Student: The target is a bacterial ABM domain-containing protein.

Target sequence: MSGVTLTGTLTCATTGEAALVRRLLPAHIAASRAEPGCLRFDVTPRACGRVWDVSEEFTCADAFDAHQRRTQASLWGSATAHITRAFTRSEGPAG

Starting nanobody, numbered sequentially along the chain: DVQLVESGGGVVQPGGSLRLSCVASGYSSSIYEAGWYRQAPGKEREKVAHIDSDGTTYYADSAKGRFTISRDESKNTVYLQMNSLRPEDTAAYYCRANWSILSPTYWGQGTLVTVSS

Folding the sequences together gives this model.
């Protein structure tokens, strides 16, 4: 089974978007790290306060798909859907 | 700098017990959350147990009733007590920890557990 890694950035266009991310992100991180197939879920703000570096790793594609479904159904998913994401997905042997 | 070092693995007969330790160093603060994972050859790494920042625990179905995760904040150490071990528990066991909600995720190098007669 191939593990899934997702890396990239979340970029807020406005201070309003940045405030929304700061408010909702802690619960999203906690829920993601609790998922059985989540190996890493790092979302770290840059000094500018408008960009977050994203680094996620999951045991397999099914685990990543489950994460995506939970995320899409969550308050985080609906409230931040419009915020610009620049992600690269890669697959490889699960660690 | 930051390190997680697992110990306590070994060879044990079915029904036996082992206690794994994960010693954390490199930050001045206590571990925020931690978990134990395992990976048998040819299999996916799976979460076995997790302890969150308020002490709430989670266990995989395969571990419930047999394994207990705990931590000692004075030693910055996370434990996995494994009882009633079975051959299917044979795996490399890895510690994962975060020092805050926004910190990077850290992994140890693993400790091997072999359950065989």

Tutor: Every structure and effect on binding here comes from computation, not experiment.

Student: What does the binder change R96→E do?

Tutor: It is predicted to be strongly deleterious. In the starting design, our parent until something beats it, R96 in CDR3 hydrogen-bonds to the backbone of target C38. Glutamate reverses the charge and probably cannot replace that bond, but the variant has no reliable pose to inspect.

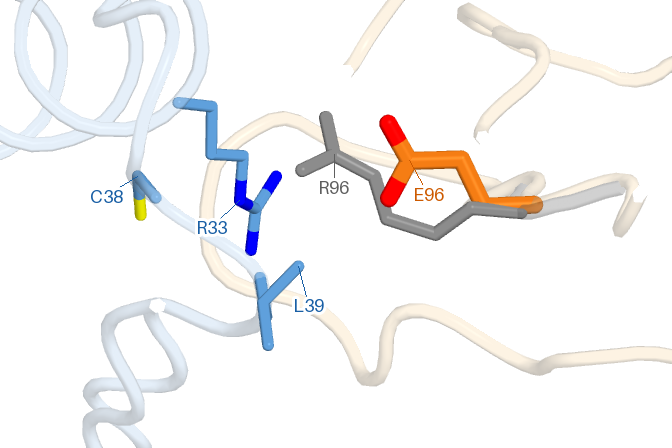
R96→E overlaid on the parent's pose, with the old side chain gray, the new one orange, and target R33, C38 and L39 blue. Only one of the repeated predictions is pictured each time, with dashes for its possible hydrogen bonds; the text goes by what most predictions agree on, which may be fewer bonds.

Student: What about S103→W/P104→Y, also in CDR3?

Tutor: The pair is predicted to be very damaging. The parent's S103 backbone hydrogen-bonds to target R33, while P104 grazes target D42. Two large rings may crowd this stretch, though their placement is uncertain.

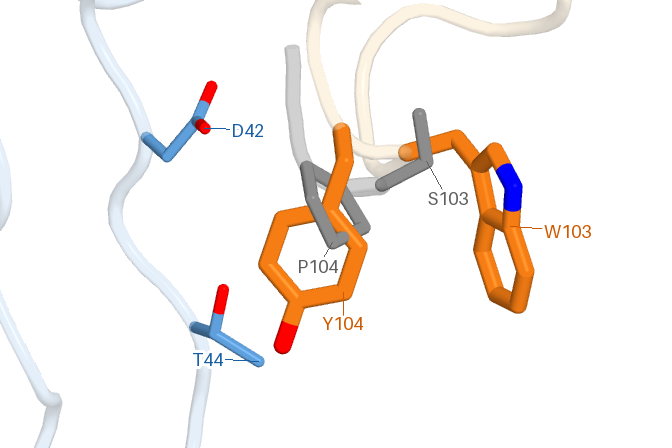
S103→W/P104→Y beside target D42 and T44.

Student: And S103→D/T105→K?

Tutor: A large deleterious effect is predicted, with no dependable pose. Binder T105 rests against target R40 and hydrogen-bonds to target D42 through both backbone and side chain. Lysine may fit poorly where a short hydroxyl served, but the new aspartate could also be responsible.

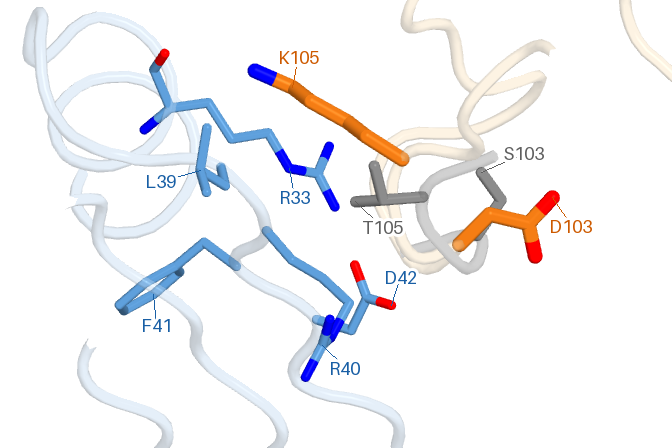
S103→D/T105→K overlaid on the parent's pose, near target R33, R40 and D42.

Student: How does R96→M/I101→S fare?

Tutor: It is predicted to be severely damaging. Binder I101, in CDR3, lies against P26, I29 and A30 on a target helix. Serine would shrink that hydrophobic contact, and methionine lacks arginine's hydrogen-bond donors. Without a trustworthy pose, either explanation is an inference.

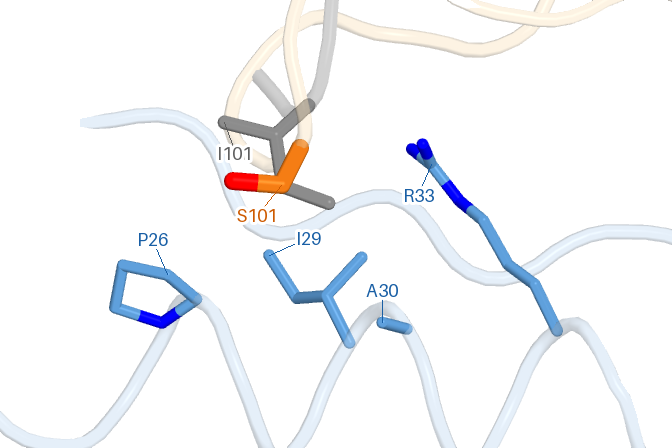
I101→S beside target P26, I29, A30 and R33.

Student: What happens with I101→P/T105→Q?

Tutor: This is predicted to be highly deleterious, and the binding geometry is unresolved. Proline could distort the binder backbone that bonds to target R33, while glutamine may be too long to copy threonine's bond to target D42.

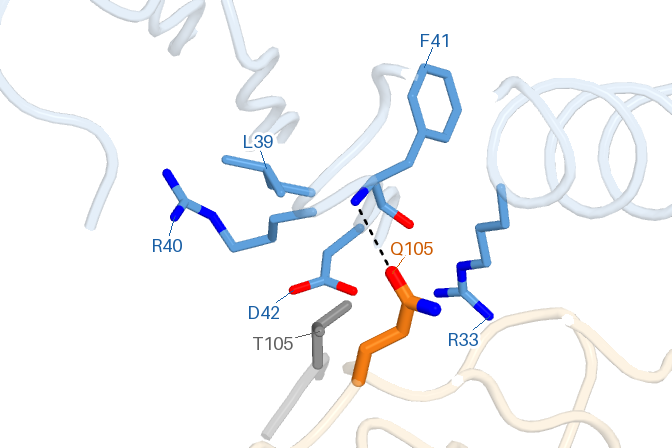
T105→Q near target R40, F41 and D42.

Student: What about Y58→H/L102→E?

Tutor: Together they are predicted to be very damaging. Binder Y58, in CDR2, brushes target P36, while L102, in CDR3, contacts target P45 and bonds through its backbone to target T44. A charge may suit leucine's nonpolar surroundings poorly, but no clear pose emerges, and this round cannot separate the changes.

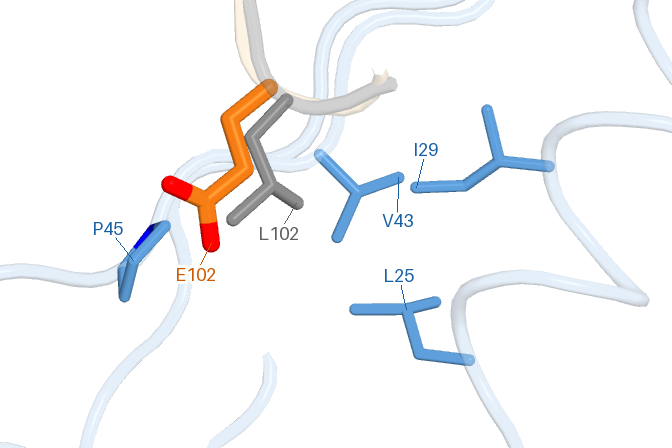
L102→E among target L25, I29, V43 and P45.

Student: And R96→K/I101→L?

Tutor: That is predicted to be deleterious, though less so than the earlier rounds. Binder K96 only skims target C38 and L39, losing arginine's hydrogen bond. L101 keeps target P26, I29 and R33 but loses A30, and binder S100 loses its backbone bond to target R33. Charge and hydrophobicity are conserved, so shape seems to matter.

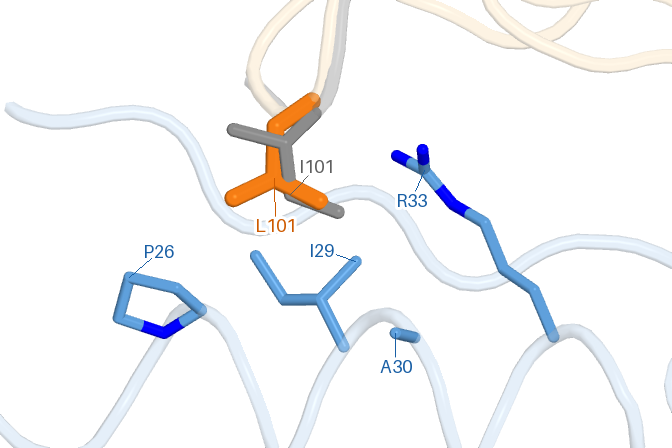
I101→L beside target P26, I29, A30 and R33.

Student: What does L102→K do alone?

Tutor: It is predicted to be strongly damaging, leaving no reliable pose. Leucine's contact with target P45 is nonpolar, so a charged tip is plausibly unwelcome, which also fits the glutamate round.

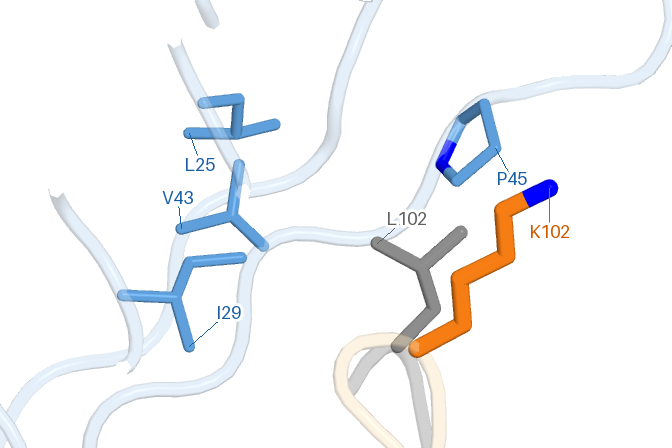
L102→K among target L25, I29, V43 and P45.

Student: How about P104→V/T105→S?

Tutor: This pair is predicted to be beneficial and becomes the parent. Binder V104 lightly touches target D42 and T44, while S105 preserves threonine's contact with target R40 and both bonds to D42.

The binder's framework shifts too: Y37 moves its hydrogen bond from the backbone of target C38 to L39, and K47 moves one from target A34 to C38. Binder R96 now sits near the like-charged target R33. Removing proline may let the loop settle differently, but neither change can be credited alone.

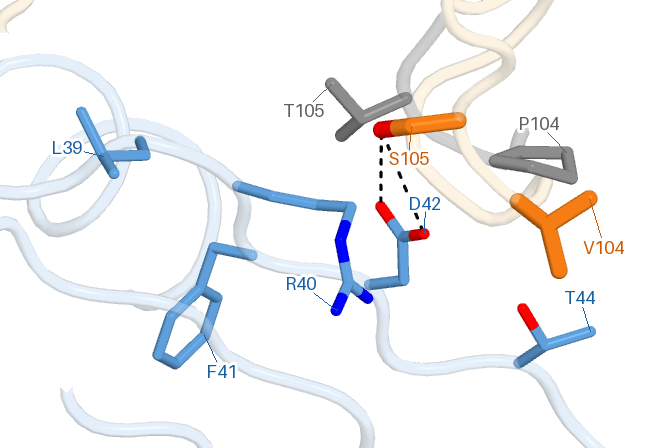
P104→V/T105→S beside target R40, D42 and T44.

Student: On that parent, what does I101→R do?

Tutor: It is predicted to be severely deleterious. Isoleucine covers target P26 and I29, and arginine would bring a positive charge to that nonpolar patch, close to target R33. That is a likely conflict, although the variant cannot be placed with confidence.

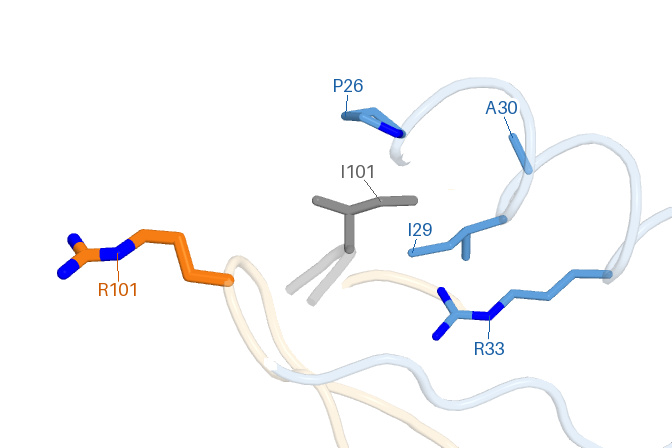
I101→R overlaid on the parent's pose, near target P26, I29, A30 and R33.

Student: And Y58→H by itself?

Tutor: The prediction is that it is very damaging. In this parent, Y58 lies against target P36, whereas histidine only grazes target A34. Binder N98 gains contact with target R33, but binder R45 loses target L39, and binder R96 and W107 lose target R40. The larger ring may help hold the nanobody's orientation.

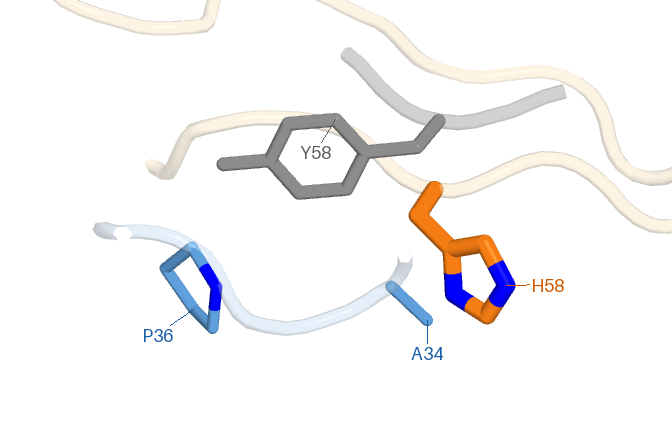
Y58→H beside target A34 and P36.

Student: What about Y58→A/S105→G?

Tutor: They are predicted to be strongly deleterious. Binder A58 makes no lasting contact. G105 keeps the backbone bond to target D42 but loses the side-chain bond and the contact with target R40. Binder L102 also loses its bond to target T44. A new salt bridge from binder R96 to target D42 apparently cannot compensate.

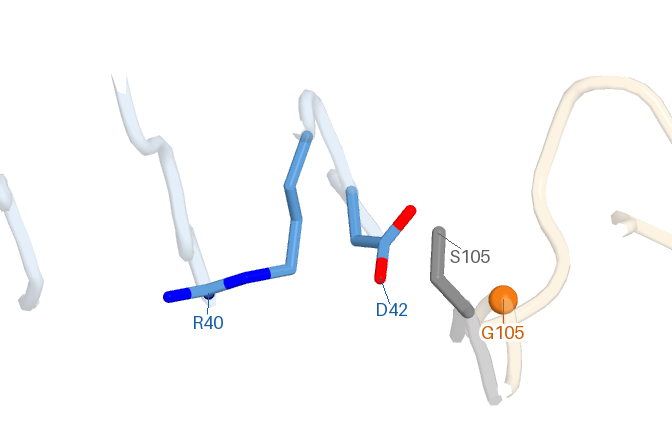
S105→G beside target R40 and D42.

Student: How does N98→Q, in CDR3, fare?

Tutor: It is predicted to be highly damaging, with no settled pose. Asparagine only brushes target R33 and D42, so the contacts don't explain why one extra methylene costs so much.

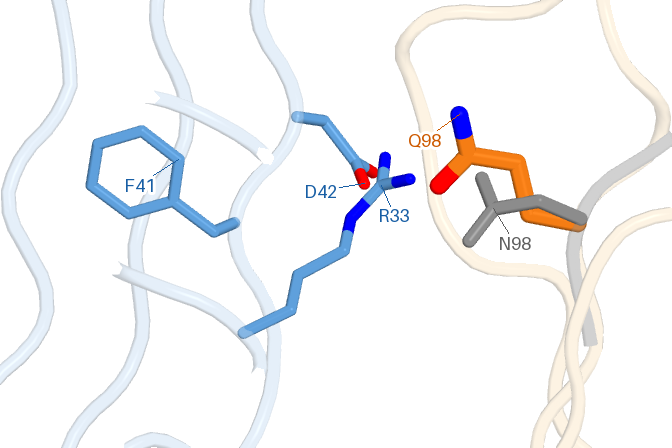
N98→Q overlaid on the parent's pose, near target R33, F41 and D42.

Student: And L102→M?

Tutor: Methionine is predicted to be advantageous and is carried forward. It retains leucine's contacts with target L25 and P45 and the backbone bond to T44, and adds target P26. A flexible, uncharged chain seems to fit between helix and strand in a way that lysine does not.

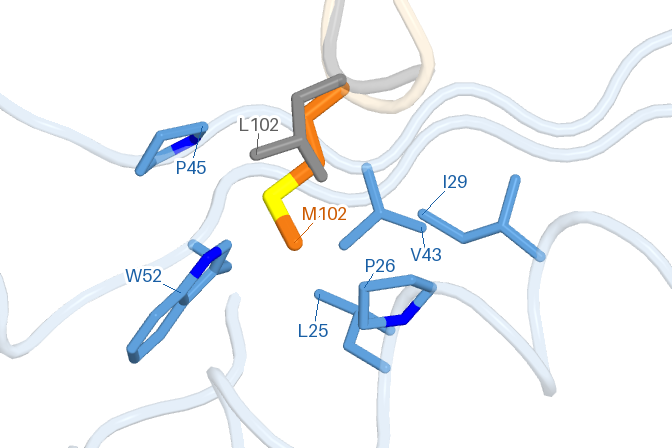
L102→M among target L25, P26, I29, V43, P45 and W52.

Student: What does R96→L/S103→Q do?

Tutor: It is predicted to be strongly deleterious. Binder L96 still touches target R40 and removes the like-charge pairing with target R33, but gives up arginine's bond to the backbone of target L39. Q103, like serine, only skims target R33, D42 and T44. Binder I101 gains target A30, while framework E44 and R45 lose target T59 and L39, respectively. The losses may outweigh the charge relief.

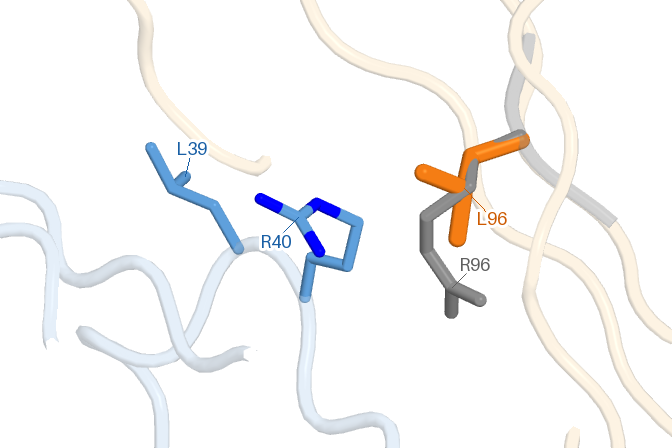
R96→L beside target L39 and R40.

Student: What about R96→A/N98→Y?

Tutor: The combination is predicted to be beneficial, making it the parent. Binder A96 has no stable contact, but Y98 lies against target R33, F41 and D42, hydrogen-bonding to D42 and the F41 backbone. The backbones of binder S100 and S103 regain bonds to target R33, and I101 regains target A30, although binder S105 and W107 lose target R40.

Alanine may relieve repulsion and make room for tyrosine, whose contacts could supply the compensation missing from the other replacements of R96. Neither change appears alone, so the credit stays with the pair.

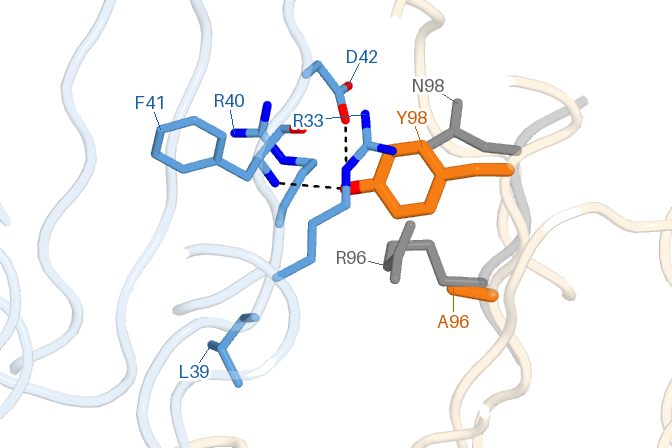
R96→A/N98→Y near target R33, R40, F41 and D42.

Student: Which design is best overall?

Tutor: The one carrying R96→A/N98→Y/L102→M/P104→V/T105→S. Relative to the start, the set is predicted to be strongly advantageous, with a confidently modelled interface.

Its sequence: DVQLVESGGGVVQPGGSLRLSCVASGYSSSIYEAGWYRQAPGKEREKVAHIDSDGTTYYADSAKGRFTISRDESKNTVYLQMNSLRPEDTAAYYCAAYWSIMSVSYWGQGTLVTVSS

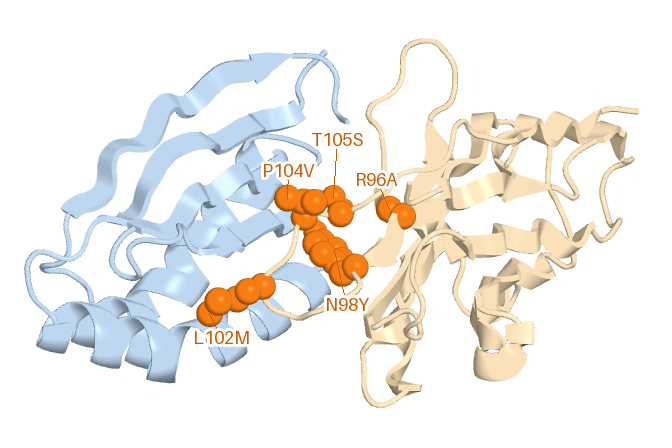
The final complex, with the target pale blue, the binder pale orange, and side chains that differ from the start as orange spheres.

Student: So what does this target want from a binder?

Tutor: The predictions favor a CDR3 that spans the target's helix and neighbouring strand. That means hydrophobic side chains at binder 101 and 102, here isoleucine and methionine, against target L25, P26, I29, A30 and P45. They favor tyrosine at binder 98 paired with alanine at 96, a small hydroxyl at 105 for target D42 alongside valine at 104, and serines at 100 and 103 whose backbones bond to target R33.

Outside that loop, they favor keeping binder Y58. The salt bridge from binder E33 to target R33 and the hydrogen bonds from framework Y37 and K47 also feature in the modelled interface, though no round tests them.

They disfavor charges at binder 101 or 102, glutamine at 98, paired bulky rings at 103 and 104, smaller residues at 58, and replacing R96 without adding contacts nearby.